Scientist: The target is a bacterial ubiquinone biosynthesis O-methyltransferase: MSRFTTSLPARYFEDQYARDPDPWNFATSAYEHAKYAATLAALSRDRYAAALEVGCSIGVLTEALAARCDDVLGLDLTELALQQARARCQGLGHVRFARAQVPDEWPDGSFDLILLSEVVYFLDPGDVQRLAARVRRSLRPNGEVLLVHWTGTTHYPLSGDAAAEHFIAATGPFLHPLRQIDTDDYRLDLLAAAQQHDGQP

The starting design is a minibinder of 87 residues: MEKINYKFSEKVIEMRAEMLLKTRAELAEKLEKNGGSDETKAKFERLAKKQSKAIAEFVEAAYNNDQDRLQKAAKGLQTQLEMEDLV

This is the structural model for those sequences.
């Protein structure tokens, strides 16, 4: 079967959520729950000051991530998913959500953790490079990026392996891979910012 | 300062090197179009030479899975950021 050659349009995701409030079973899947736990365990620090989660969907990982962070911003392009995420994280005063179609749209501010979980393979290689440029501008000194991607067969523009490979290649001037964890079903890639200019605040 | 513990695939090694060289070629073309000063062109050439060494070090270290040399090479790849700032 052929693969999409360009980044998936917003309508693709909107159609999924219009048919099913949780089309990938993020809330109930034992597989997804175990993957969220592995994602959190892969983080190098016990606590982060400001985290950005790209592709937060209905907020299941976001809710778990919030315990490790002073502030969390979750992004998704689908307002239907974000409505569920806001409800799920109700009462967590340090968690916010915004609609964004990355890489075209990107939040203001800077982050010491950027989480790219199950999102990069929806992008074509050109958009992966634009994503890398967005990350460069918003990642704090000594910040980290964590990639999490399912590696099974899809029709997405990139496989899970290709998504990680393109991102790691594109970010070479400012991100250095620290470690990789491979399972039968997904991969985790932890990347760290090199020491940047000493422009304190 | 966590040490690098990562094995680069041959595909990523080649892709990263190709992207760096392609970006340098694009920056050089931009500099020529914009009519940069002799001083700026000379600095770009010095950075390009430094980058070539950094790319070679990255490729060799990555193919040999030499984690200590990869740590050193990572800093050298930041030369591209200096070239981007110059142009």
């Amino acid at each position: 079967m052929s693969r999409f050659t360009t980044s998936l349009p917003a309508r693709y995701f909107e159609d999924q959520y219009a048919r099913d409030p949780d089309p990938w079973n993020f809330a109930t899947s034992a597989y997804e729950h175990a993957k969220y736990a592995a994602t959190l365990a892969a983080l190098s620090r016990d606590r982060y000051a400001a985290a950005l989660e790209v592709g937060c969907s209905i907020g299941v990982l976001t809710e778990a991530l919030a315990a490790r962070c002073d502030d969390v911003l979750g992004l998704d392009l689908t307002e239907l998913a974000l409505q569920q995420a806001r409800a799920r994280c109700q009462g967590l005063g340090h968690v916010r959500f915004a609609r964004a179609q990355v890489p075209d749209e990107w939040p203001d501010g800077s982050f010491d953790l950027i989480l790219l979980s199950e999102v990069v393979y929806f992008l074509d290689p050109g958009d992966v490079q634009r994503l890398a440029a967005r990350v460069r501008r918003s990642l704090r000194p000594n910040g980290e990026v964590l990639l999490v991607h399912w590696t099974g067969t899809t029709h997405y523009p990139l496989s899970g392996d290709a998504a990680a490979e393109h991102f790691i290649a594109a970010t070479g001037p400012f991100l250095h891979p620290l470690r990789q964890i491979d399972t039968d079903d997904y991969r985790l890639d932890l990347l760290a910012a090199a020491q940047q200019h000493d422009g304190q605040p | 300062m966590e040490k690098i513990n990562y094995k680069f695939s041959e595909k990523v090694i080649e892709m990263r090197a190709e992207m760096l060289l392609k970006t340098r070629a694009e920056l050089a073309e931009k500099l020529e179009k914009n009519g940069g000063s002799d001083e700026t062109k000379a600095k770009f050439e010095r950075l390009a030479k430094k980058q070539s060494k950094a790319i070679a070090e990255f490729v060799e270290a990555a193919y040999n899975n030499d984690q200590d040399r990869l740590q050193k090479a990572a800093k050298g790849l930041q030369t591209q950021l200096e070239m981007e700032d110059l142009v």

Where do they meet?

Colleague: The site centers on the target's helical stretch from E165 to A170, the loop holding G172 and P173, and the strand from L175 to Q180, with R136 nearby. The binder covers it with its opening loop and its first and third helices. All structures and effects on binding here come from a prediction model, not from laboratory measurement.

Scientist: What does A to Q at position 74 do in the first trial?

Colleague: The binder's A74, in the third helix, rests against the target's H176. The replacement ranks about the same, so it is not kept. Glutamine retains that contact and hydrogen bonds to the backbone of the target's G172, while the binder's R16 gains a bond to the L175 backbone. Such bonds may merely replace ones made with water.

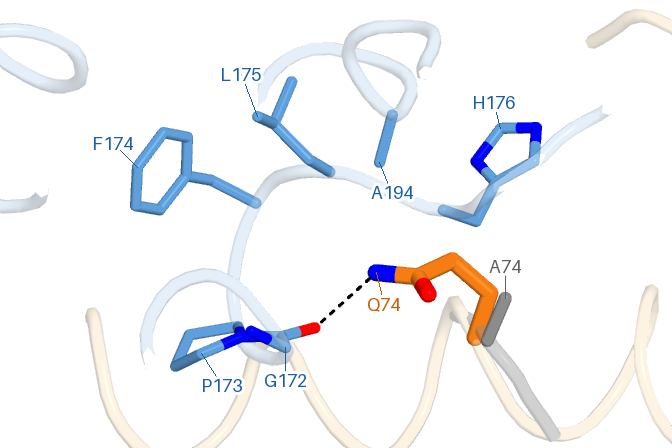
A to Q at binder position 74 near G172 and H176, with the old side chain gray, the new one orange and target residues blue. Here and below, any dashes link polar atoms that lie close in one sampled model; the text follows the consensus of the predictions, so the two can differ.

Scientist: And N to T at position 5?

Colleague: N5, in the opening loop, makes a backbone-to-backbone hydrogen bond with the target's L178. Predicted binding is essentially unchanged, and asparagine stays. Threonine also bonds to the L178 backbone, which suggests that this attachment does not need asparagine's side chain.

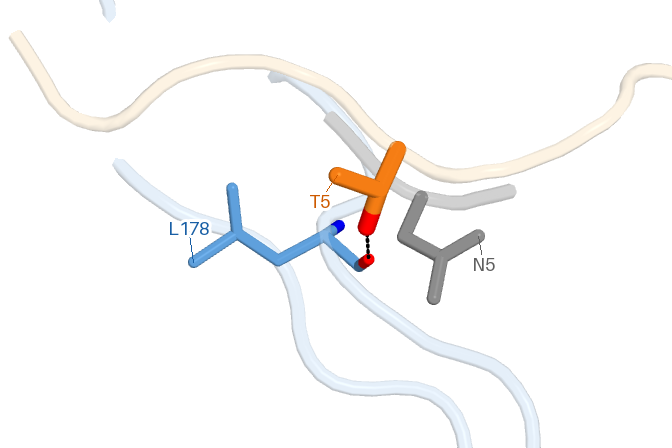
N to T at binder position 5, beside the target's L178.

Scientist: What about S to H at position 9?

Colleague: S9, just before the first helix, only grazes the target's E165. Histidine is predicted to impair binding severely, and the model cannot place the binder with confidence. A ring may be too bulky here, or serine may help start the helix.

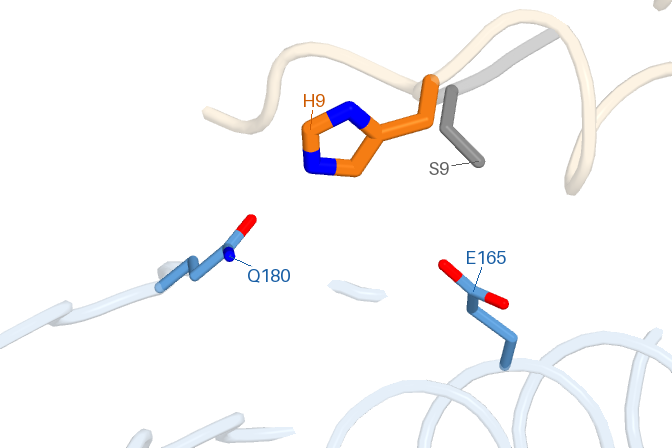
S to H at binder position 9, with the target's E165 and Q180.

Scientist: Suppose we combine Y to I at position 6, L to F at position 77 and L to F at position 81.

Colleague: The loop residue Y6 lies against the target's P177, R179 and Q180. In the third helix, L77 brushes G172 and P173, and L81 leans on R136 and P173. This variant is expected to be a much weaker binder, with no reliable pose. Losing one ring could leave a gap, and adding the others could crowd the target's loop, but their effects cannot be separated.

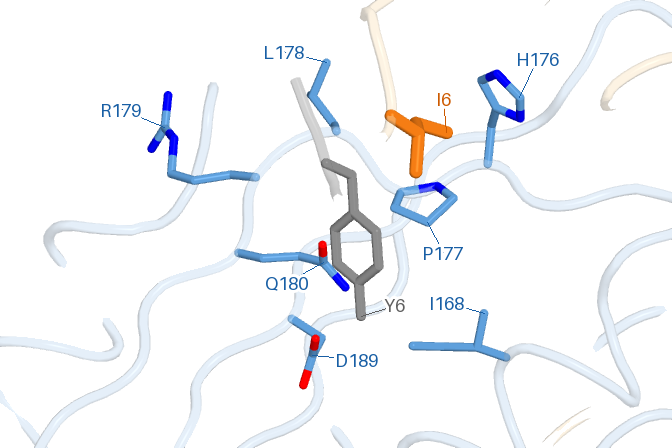
Y to I at binder position 6, near the target's P177, R179 and Q180.

Scientist: How does D to Y at position 85 fare?

Colleague: D85, in the third helix, has only marginal contact with the target's R136. Tyrosine ranks far worse and leaves the binder's placement uncertain. Perhaps the negative charge complements that arginine even without close contact.

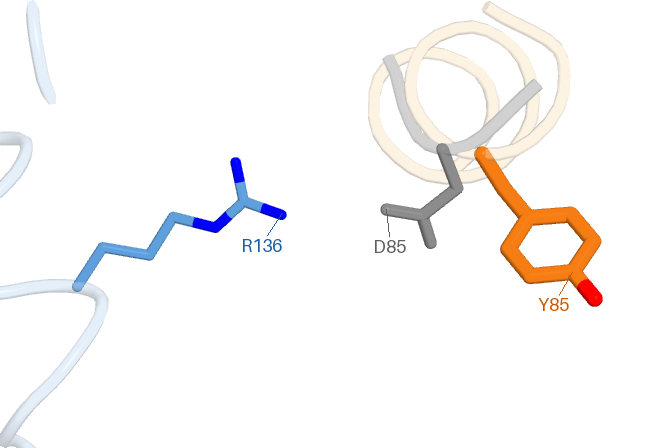
D to Y at binder position 85, overlaid on the earlier pose beside the target's R136.

Scientist: What happens with R to L at position 16?

Colleague: From the first helix, R16 lies across the target's A169 and G172 and hydrogen bonds to the backbone of I168. Leucine is expected to hurt badly, and no dependable pose emerges. Backbone carbonyls at the end of a helix welcome a positively charged hydrogen bond donor, which may be what leucine fails to supply.

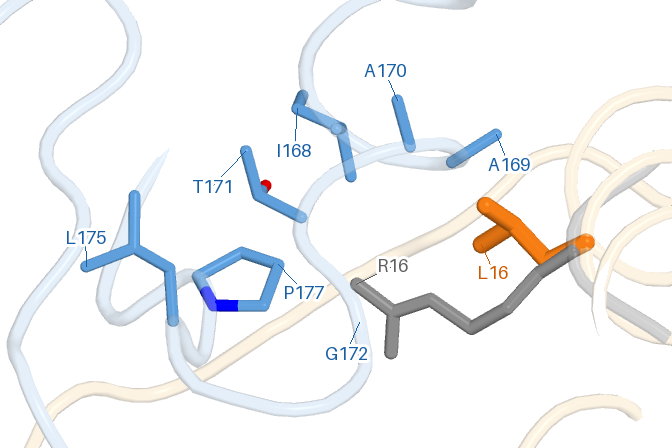
R to L at binder position 16, overlaid on the earlier pose near the target's I168, A169 and G172.

Scientist: Now take K to A at position 11, V to F at position 12 and Q to R at position 80.

Colleague: In the first helix, K11 forms a salt bridge with the target's E165, and V12 sits against that same residue. Q80, in the third helix, touches P173. Together the replacements are predicted to impair binding greatly, leaving no trustworthy pose. Lost charge pairing or crowding could be responsible, though no single replacement can be blamed.

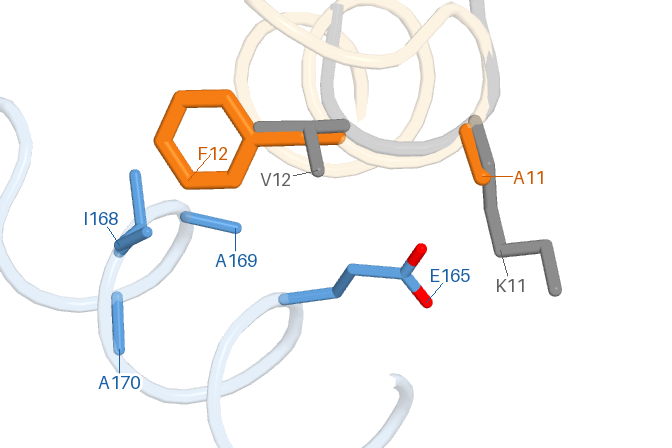
K to A at binder position 11 and V to F at position 12, overlaid on the earlier pose near the target's E165 and A169.

Scientist: And E to Q at position 2, F to L at position 8 and A to V at position 74?

Colleague: E2 and F8, in the opening loop, touch the target's L178 and P177 respectively, and A74 touches H176. The combination ranks much worse. Yet all those contacts persist, and Q2 adds a hydrogen bond to the target's E144, so the contacts do not explain the drop.

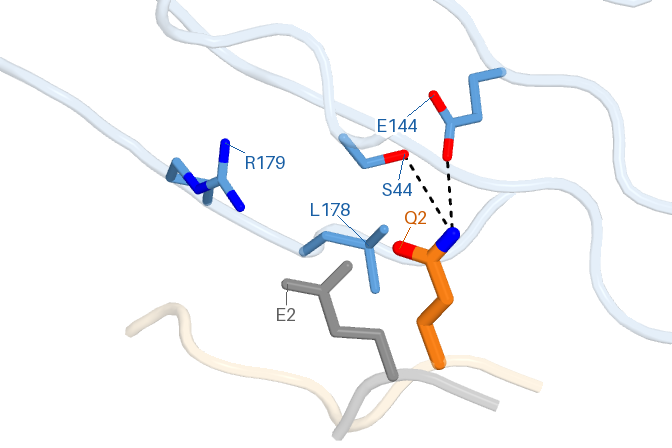
E to Q at binder position 2, with the target's E144 and L178.

Scientist: What about Y to F at position 6 alone?

Colleague: Y6 covers the target's P177, R179 and Q180. Phenylalanine is expected neither to help nor to hurt appreciably, so tyrosine remains. The ring keeps P177 and Q180 and exchanges R179 for I168, suggesting that the hydroxyl is dispensable.

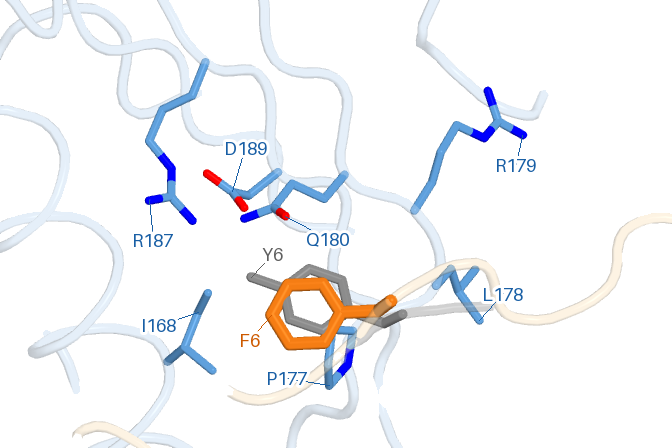
Y to F at binder position 6, near the target's I168, P177, R179 and Q180.

Scientist: How about Q to I at position 78?

Colleague: Q78, in the third helix, lightly touches the target's P173, A194 and Q195. With isoleucine, the design is expected to be a far weaker binder. The new side chain presses on A194 and the pose shifts, so branched bulk may fit poorly here. The starting design is still the best design so far.

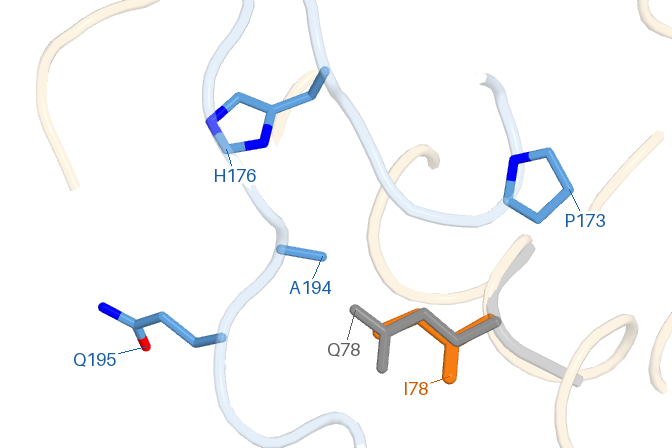
Q to I at binder position 78, with the target's P173, A194 and Q195.

Scientist: What does M to L at position 15 do?

Colleague: M15, in the first helix, rests on the target's H166 and A169. Leucine is predicted to improve binding, making this the best design so far. It contacts E165 and H166, while the binder's V12 reaches A169 and R16 adds a bond to the A169 backbone. K11 trades its salt bridge with E165 for simple packing. The more compact side chain may let the helices settle together.

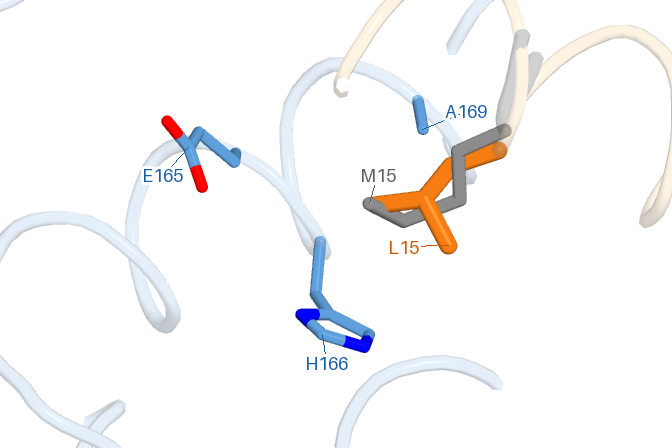
M to L at binder position 15, facing the target's E165, H166 and A169.

Scientist: On that background, what about R to Y at position 16?

Colleague: R16 now bonds to the backbones of the target's I168 and A169, and lies against A169 and G172. Tyrosine is expected to hurt greatly, with no convincing pose. As with leucine, the likely problem is losing arginine's flexible reach and charged, hydrogen-bonding tip.

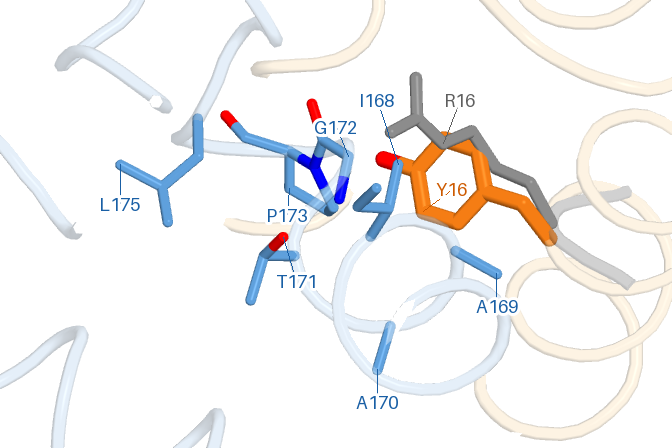
R to Y at binder position 16, overlaid on the earlier pose near the target's I168, A169 and G172.

Scientist: Consider E to A at position 2, N to D at position 5 and Q to A at position 78.

Colleague: In the best design so far, E2 and N5 have no stable hold on the target, while Q78 hydrogen bonds to its Q195. The variant ranks better, and all three replacements carry forward. A2 meets L178, D5 skims P177 and L178, and A78 grazes P173. The binder's K11 regains its salt bridge in place of packing on E165, and L15 loses contact with E165. The bond to Q195 appears expendable, but no one replacement can take the credit.

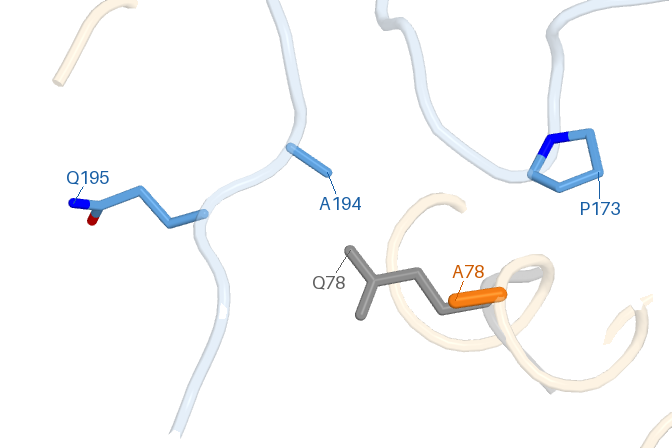
Q to A at binder position 78, near the target's P173, A194 and Q195.

Scientist: And Q to A at position 71?

Colleague: Q71 makes no lasting contact with the target from its place in the third helix. Alanine ranks about level and is not adopted. It makes no lasting contact either, which probably explains the indifference.

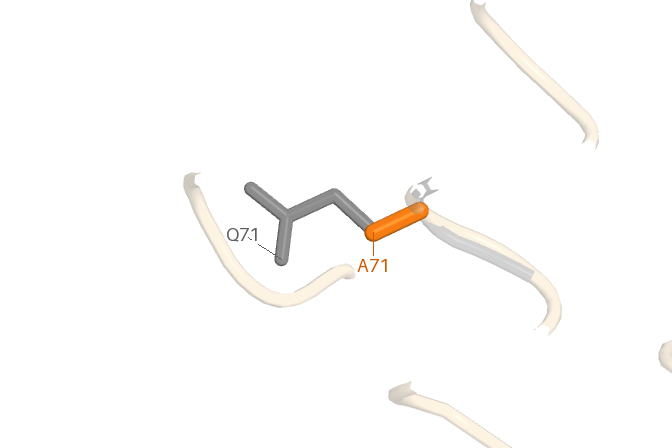
Q to A at binder position 71, with no target residue close enough to draw.

Scientist: What about A to V at position 73?

Colleague: A73, in the same helix, also lacks steady contact with the target. Valine is expected to help, and it is kept. It gains no target contact, and the binder's Y6 loses a hydrogen bond it had with Q180, so the interface does not explain the gain. Better packing within the binder is one possibility.

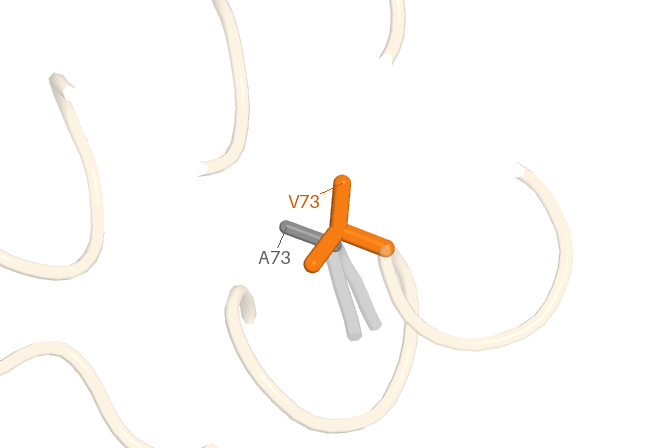
A to V at binder position 73, with no target residue within drawing range.

Scientist: Which design comes out best overall?

Colleague: That last variant, which ranks far better than the start and has a confidently predicted interface. It carries A2, D5, L15, V73 and A78: MAKIDYKFSEKVIELRAEMLLKTRAELAEKLEKNGGSDETKAKFERLAKKQSKAIAEFVEAAYNNDQDRLQKVAKGLATQLEMEDLV

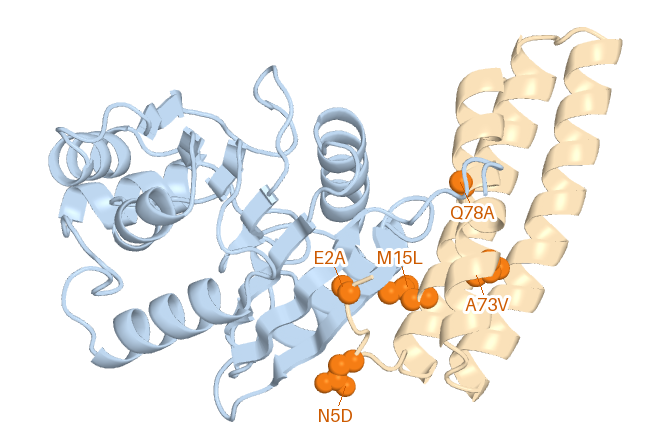
The final complex, with the target pale blue, the binder pale orange and side chains that differ from the start as orange spheres.

Scientist: So what does this target want from a binder?

Colleague: The predictions favor an opening loop that follows the target's strand, with I4 against H176 and L178, a backbone bond from position 5 to L178, and aromatic rings at positions 6 and 8 against P177. In the first helix, they favor K11 paired with E165, and aliphatic V12, L15 and M19 around A169. Arginine at position 16 reaches the backbone of I168, and neither tested substitute preserves the pose. The binder's L20, L77, Q80 and L81 enclose the target's G172 and P173, where the best design uses nonaromatic side chains.

The predictions argue against histidine at position 9, leucine or tyrosine at 16, isoleucine at 78 and tyrosine at 85. They favor a close fit over added bulk, and extra hydrogen bonds alone do not guarantee a better rank.